# Antibody recognition of an ABM domain-containing protein

The target is an ABM domain-containing protein from Alphaproteobacteria.

Target sequence: MAKIVISAQIDLDPAKREEALKSAQKWIDGALSQDGCIHYDWSADLNNPARVNVFEEWESEESLAHHFANKEYAGMLAHMGSFGIENAVSKKYRVDAEGPVYNAEGKPSEQFD

Starting antibody Fv, numbered sequentially along its heavy (H:) and light (L:) chains: VH: QVQLVQSGAEVKKPGSSVKVSCKASGYTFTKYLSHWVRQAPGQGLEWIGVIVPELDVIAYNQKFKGRATITADKSTSTAYMELSSLRSEDTAVYYCARNPFGETYPEDSSLVWGQGTLVTVSS VL: QIQLTQSPSSLSASVGDRVTITCSASSSINYVYWYQQKPGKAPKAWIYKTSNLQSGVPSRFSGSGSGTDYTLTISSLQPEDFATYYCQQSLFFLLTFGGGTKVEIK

All structures and binding changes here are computational predictions, not measurements.

## CDR-H2 against the target's helical surface

The first step is H:A59->F, in CDR-H2, where the alanine rests against target A78. In the prediction, this edit seems to hurt binding severely, and the starting design remains the baseline. The variant cannot be placed reliably on the target, so its contacts are unknown. A phenyl ring may simply need more room than this site offers.

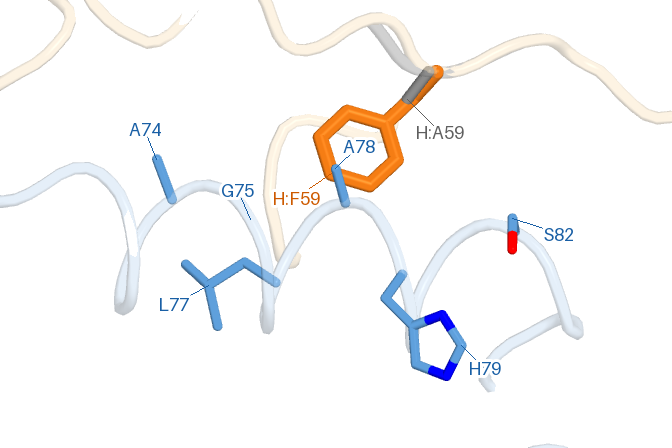
H:A59->F laid onto the earlier design's pose near target A74, L77, A78 and S82, with the old side chain gray, the new one orange and target residues blue. Dashes in these pictures mark polar contacts in a single prediction; the discussion ignores those that don't recur across predictions.

H:L55->F changes a leucine in the same loop that lies against target K71. Carrying this edit, the modelled complex appears more stable than the baseline, and the phenylalanine is kept. The ring touches target N70 as well as K71. Its broad face probably covers more of this surface, including the hydrocarbon portion of the lysine.

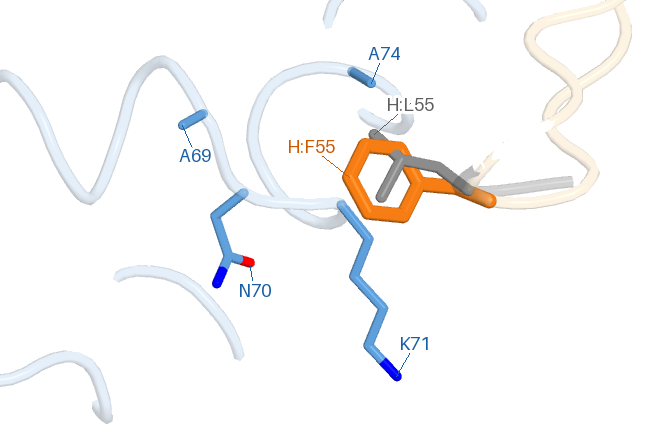
H:L55->F beside target A69, N70, K71 and A74.

H:F55->M/H:A59->R replaces both the ring on target N70 and K71 and the alanine on target A78. Our model suggests that the pair greatly hinders recognition, and neither edit is kept. No dependable binding geometry emerges. The effects cannot be separated, although a large side chain at H:59 is again a plausible source of trouble.

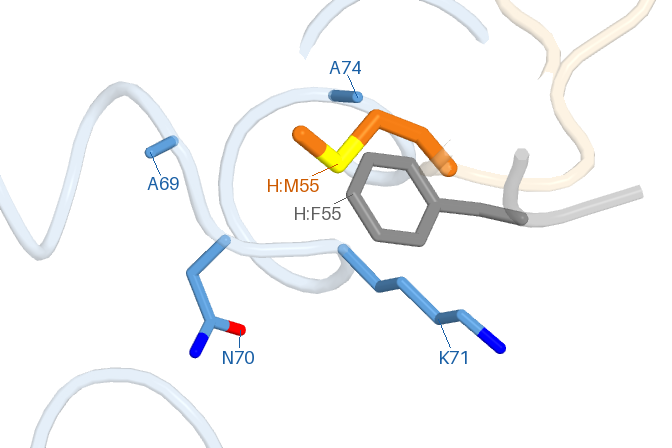
H:F55->M, one edit of the pair, with target A69, N70, K71 and A74.

## CDR-L1 at the target strand

L:S27->M alters a CDR-L1 serine that hydrogen-bonds to the backbone of target E86 and touches N87. The edit seems to hurt predicted binding, so the serine stays. Methionine preserves the N87 contact but has no hydroxyl for the hydrogen bond. Its extra nonpolar surface apparently does not make up for that loss.

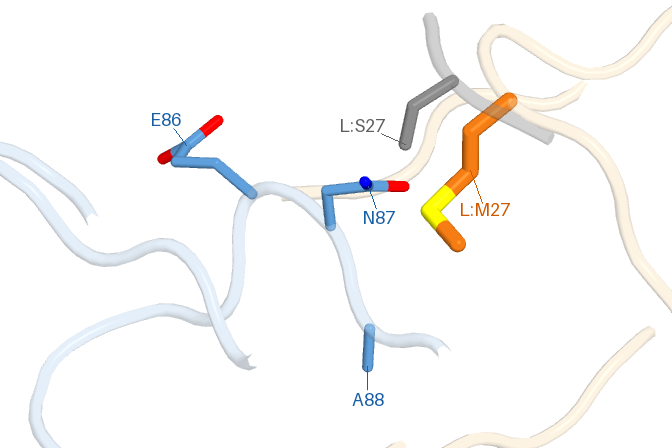
L:S27->M alongside target E86, N87 and A88.

## The patch around target K71

H:F55->A/H:A59->F removes the ring that meets target N70 and K71 and installs one where alanine meets A78. With both edits, the computed complex appears far less stable than the baseline, which stands. The model finds no trustworthy arrangement for the partners. Since H:A59->F is very unfavorable alone, this step says little about alanine at H:55.

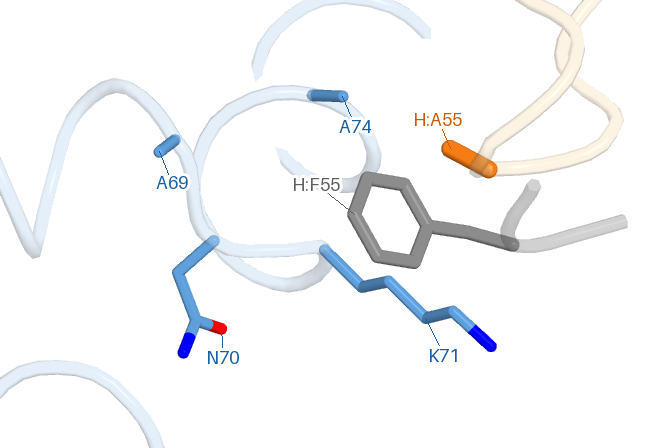
H:F55->A, one edit of the pair, near target A69, N70, K71 and A74.

H:F55->D exchanges the same ring on target N70 and K71 for a short acidic side chain. Our model suggests that this strongly hinders recognition, and phenylalanine is retained. Aspartate still touches K71, but it loses N70 and shows no salt bridge to the lysine. The site seems to reward nonpolar coverage, and a nearby opposite charge need not repay the cost of stripping water from a carboxylate.

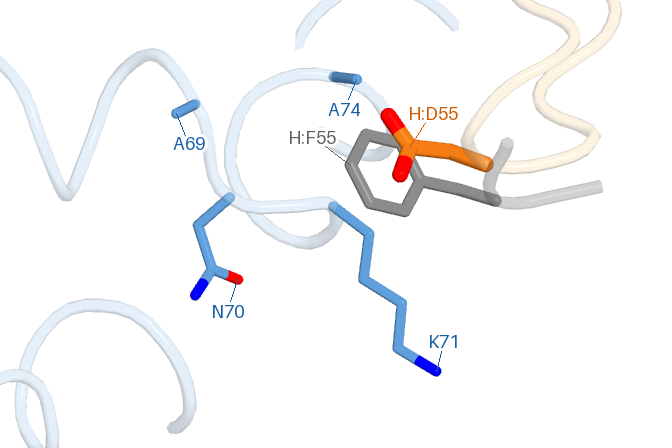
H:F55->D with target A69, N70, K71 and A74.

## CDR-L3 and CDR-H2 along the helix

L:L94->R changes a CDR-L3 leucine that sits against target G81. The edit seems to help predicted binding and joins the baseline. Arginine stays against G81 and adds a hydrogen bond to its backbone. Because glycine leaves the main chain accessible, a long side chain with a polar tip may suit this spot better than leucine, whether or not that particular bond is responsible.

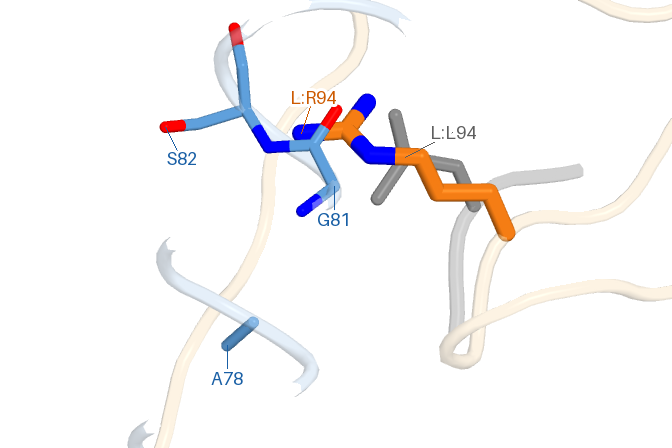
L:L94->R near target A78, G81 and S82.

H:V52->L/L:F93->L alters a CDR-H2 valine with no persistent target contact and a CDR-L3 phenylalanine that, in this baseline, touches target A74, L77 and A78. Carrying both leucines, the predicted complex appears more stable, and both go forward. H:L52 just grazes A74, while L:L93 keeps L77 and A78 but gives up A74. In CDR-H3, H:F101 gains a contact with target Y73. The loops may settle more comfortably around the helix, but neither edit can be credited alone.

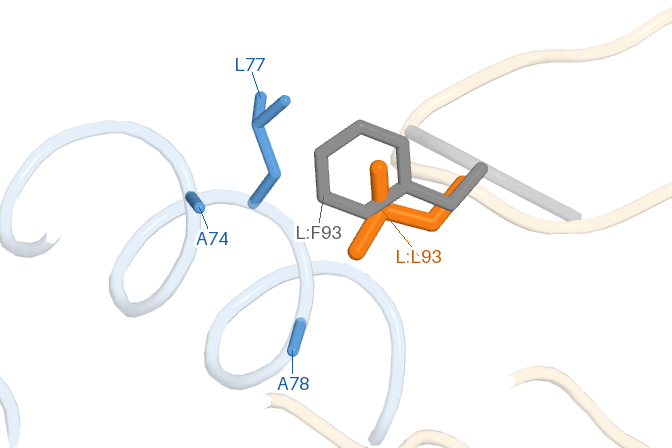
L:F93->L, one edit of the pair, facing target A74, L77 and A78.

H:V57->I lengthens a CDR-H2 valine lying over target A74 and G75. Our model suggests that the edit has little effect on recognition, so the baseline keeps valine. Isoleucine meets the same residues, and its additional carbon presumably finds little more to cover.

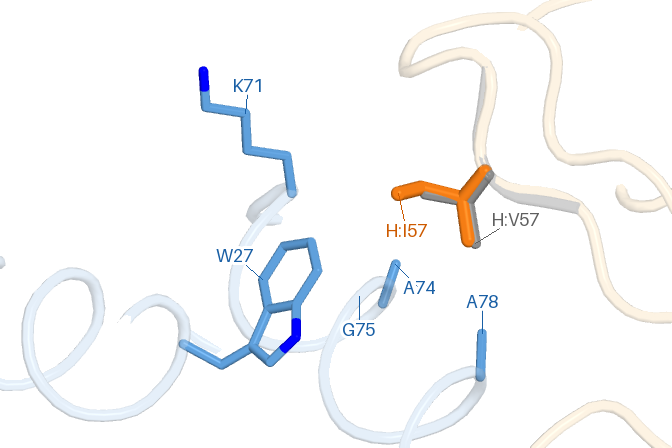
H:V57->I with target W27, K71, A74, G75 and A78.

L:L93->H/L:R94->Y replaces the leucine on target L77 and A78 together with the arginine bonded to the G81 backbone. In the model, the pair seems to hurt binding and is set aside. Histidine keeps the leucine's contacts and hydrogen-bonds to the backbone of target A74. Tyrosine touches G81 without bonding to it, and H:F101 loses target Y73. Placing polar histidine on a nonpolar patch may be costly, or tyrosine may fit poorly; the step cannot distinguish these possibilities.

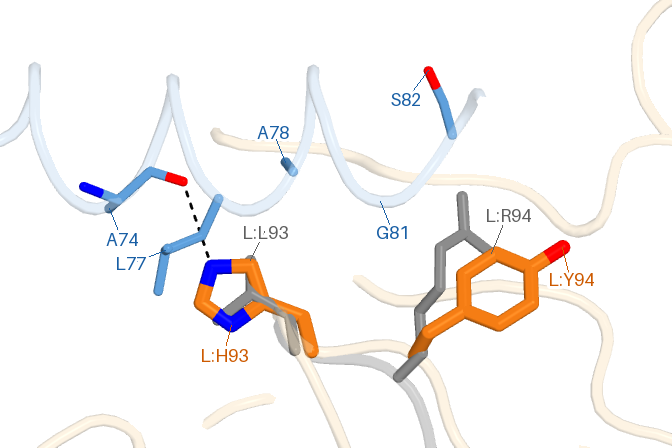
L:L93->H/L:R94->Y along target A74, L77, A78, G81 and S82.

H:I58->P changes a CDR-H2 isoleucine that only brushes target A78. With proline, the modelled complex appears less stable than the baseline, and isoleucine stays. Proline makes no lasting contact with the target. H:A59 comes into contact with A78, but L:Q1 loses a main-chain hydrogen bond to target I85. Proline restricts the backbone and lacks an amide hydrogen, so it may reshape the loop and shift how the whole Fv sits.

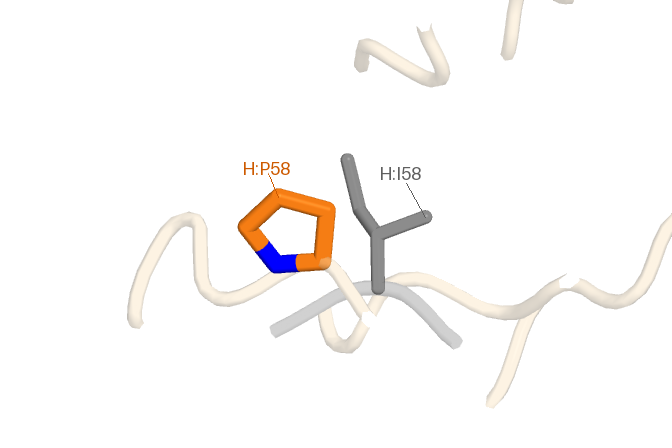
H:I58->P, with no target residue close enough to be drawn.

L:L93->E puts a carboxylate in place of the leucine nestled against target L77 and A78. Our model suggests that this hinders recognition, and the edit is dropped. Glutamate makes only glancing contact with L77. In addition, L:I2 loses its main-chain hydrogen bond with target I85, and L:F92 loses contact with target M80. A charge is probably ill suited to this hydrophobic patch, and the disturbance appears to spread to its neighbors.

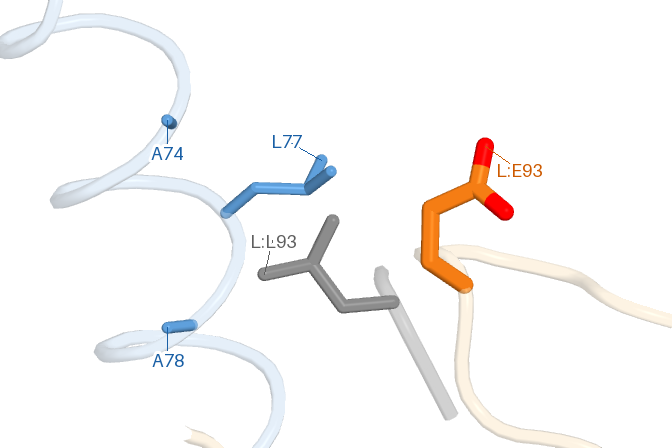
L:L93->E opposite target A74, L77 and A78.

H:V57->T swaps a methyl group for a hydroxyl in the valine covering target A74 and G75. The edit seems to matter little for predicted binding, and the baseline is unchanged. Threonine retains A74 but not G75. Taken with the isoleucine result, this suggests that a compact, beta-branched side chain is sufficient here, even a somewhat polar one.

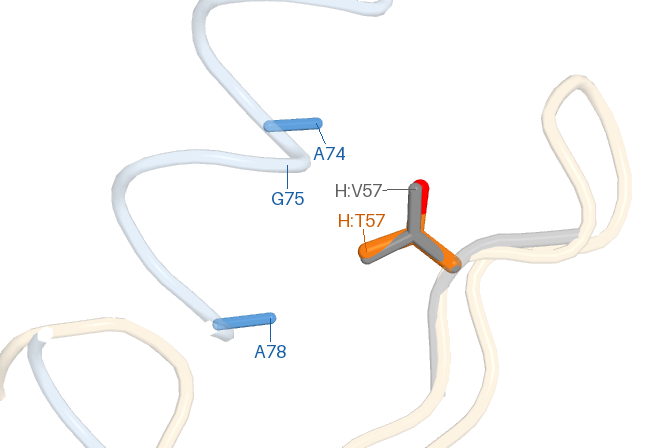
H:V57->T beside target A74, G75 and A78.

## CDR-L3 from target G81 to A88

L:L91->V shortens a CDR-L3 leucine that reaches target I85 and A88. Carrying valine, the computed complex appears about as stable as the baseline, which keeps leucine. Valine touches I85 but no longer reaches A88, implying that the A88 contact contributes little.

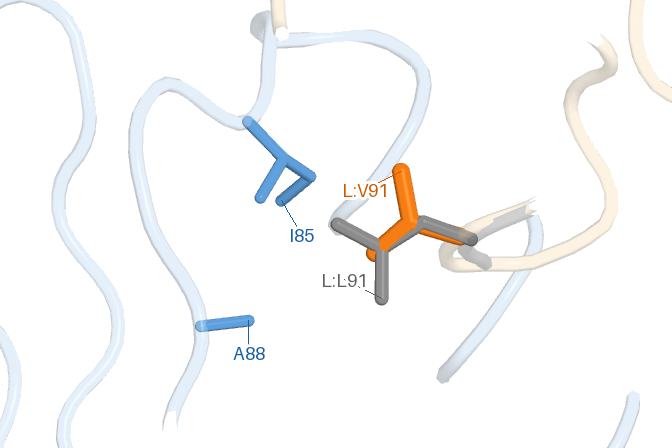
L:L91->V next to target I85 and A88.

L:R94->Q replaces the arginine that lies on target G81 and hydrogen-bonds to its backbone. Our model suggests that recognition is essentially unaffected, and arginine remains. Glutamine touches G81 without the hydrogen bond, so neither that bond nor the positive charge seems essential. What both residues offer over leucine may be a flexible stem with a polar end, although the contacts alone do not explain the preference.

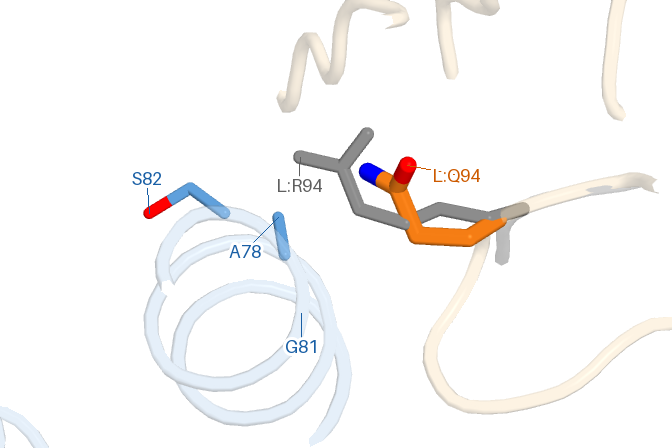
L:R94->Q near target A78, G81 and S82.

## The interface as a whole

The best design carries H:V52->L/H:L55->F/L:F93->L/L:L94->R. It is predicted to bind far better than the starting Fv, and its interface is modelled with confidence.

Its sequence is: VH: QVQLVQSGAEVKKPGSSVKVSCKASGYTFTKYLSHWVRQAPGQGLEWIGVILPEFDVIAYNQKFKGRATITADKSTSTAYMELSSLRSEDTAVYYCARNPFGETYPEDSSLVWGQGTLVTVSS VL: QIQLTQSPSSLSASVGDRVTITCSASSSINYVYWYQQKPGKAPKAWIYKTSNLQSGVPSRFSGSGSGTDYTLTISSLQPEDFATYYCQQSLFLRLTFGGGTKVEIK

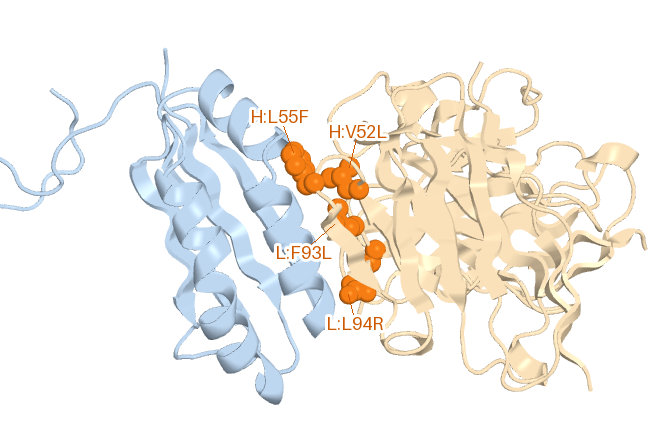
The whole final complex, with the target pale blue, the binder pale orange and the side chains that differ from the start as orange spheres.

The predictions favor a binder that covers the target's helical surface with nonpolar side chains. An aromatic ring at H:55 spans target A69, N70 and K71, while H:F101 meets Y73 and A74. L:F92 contacts target I10, L77, M80, G81 and I85, though neither it nor H:F101 is tested by an edit. Leucine at L:93 covers target L77 and A78 and is favored in combination with leucine at H:52.

Beyond that patch, the predictions favor polar groups near the target's backbone. Serine at L:27 bonds to target E86, and the main chain of L:Q1 and L:I2 pairs with target I85. Arginine or glutamine suits L:94, over target G81. There is also latitude at H:57, which accepts valine, isoleucine or threonine, and at L:91, which accepts leucine or valine.

The choices to avoid, according to the model, are bulk at H:59, acidic side chains at H:55 or L:93, proline at H:58, and trading the L:27 hydroxyl for a nonpolar side chain such as methionine.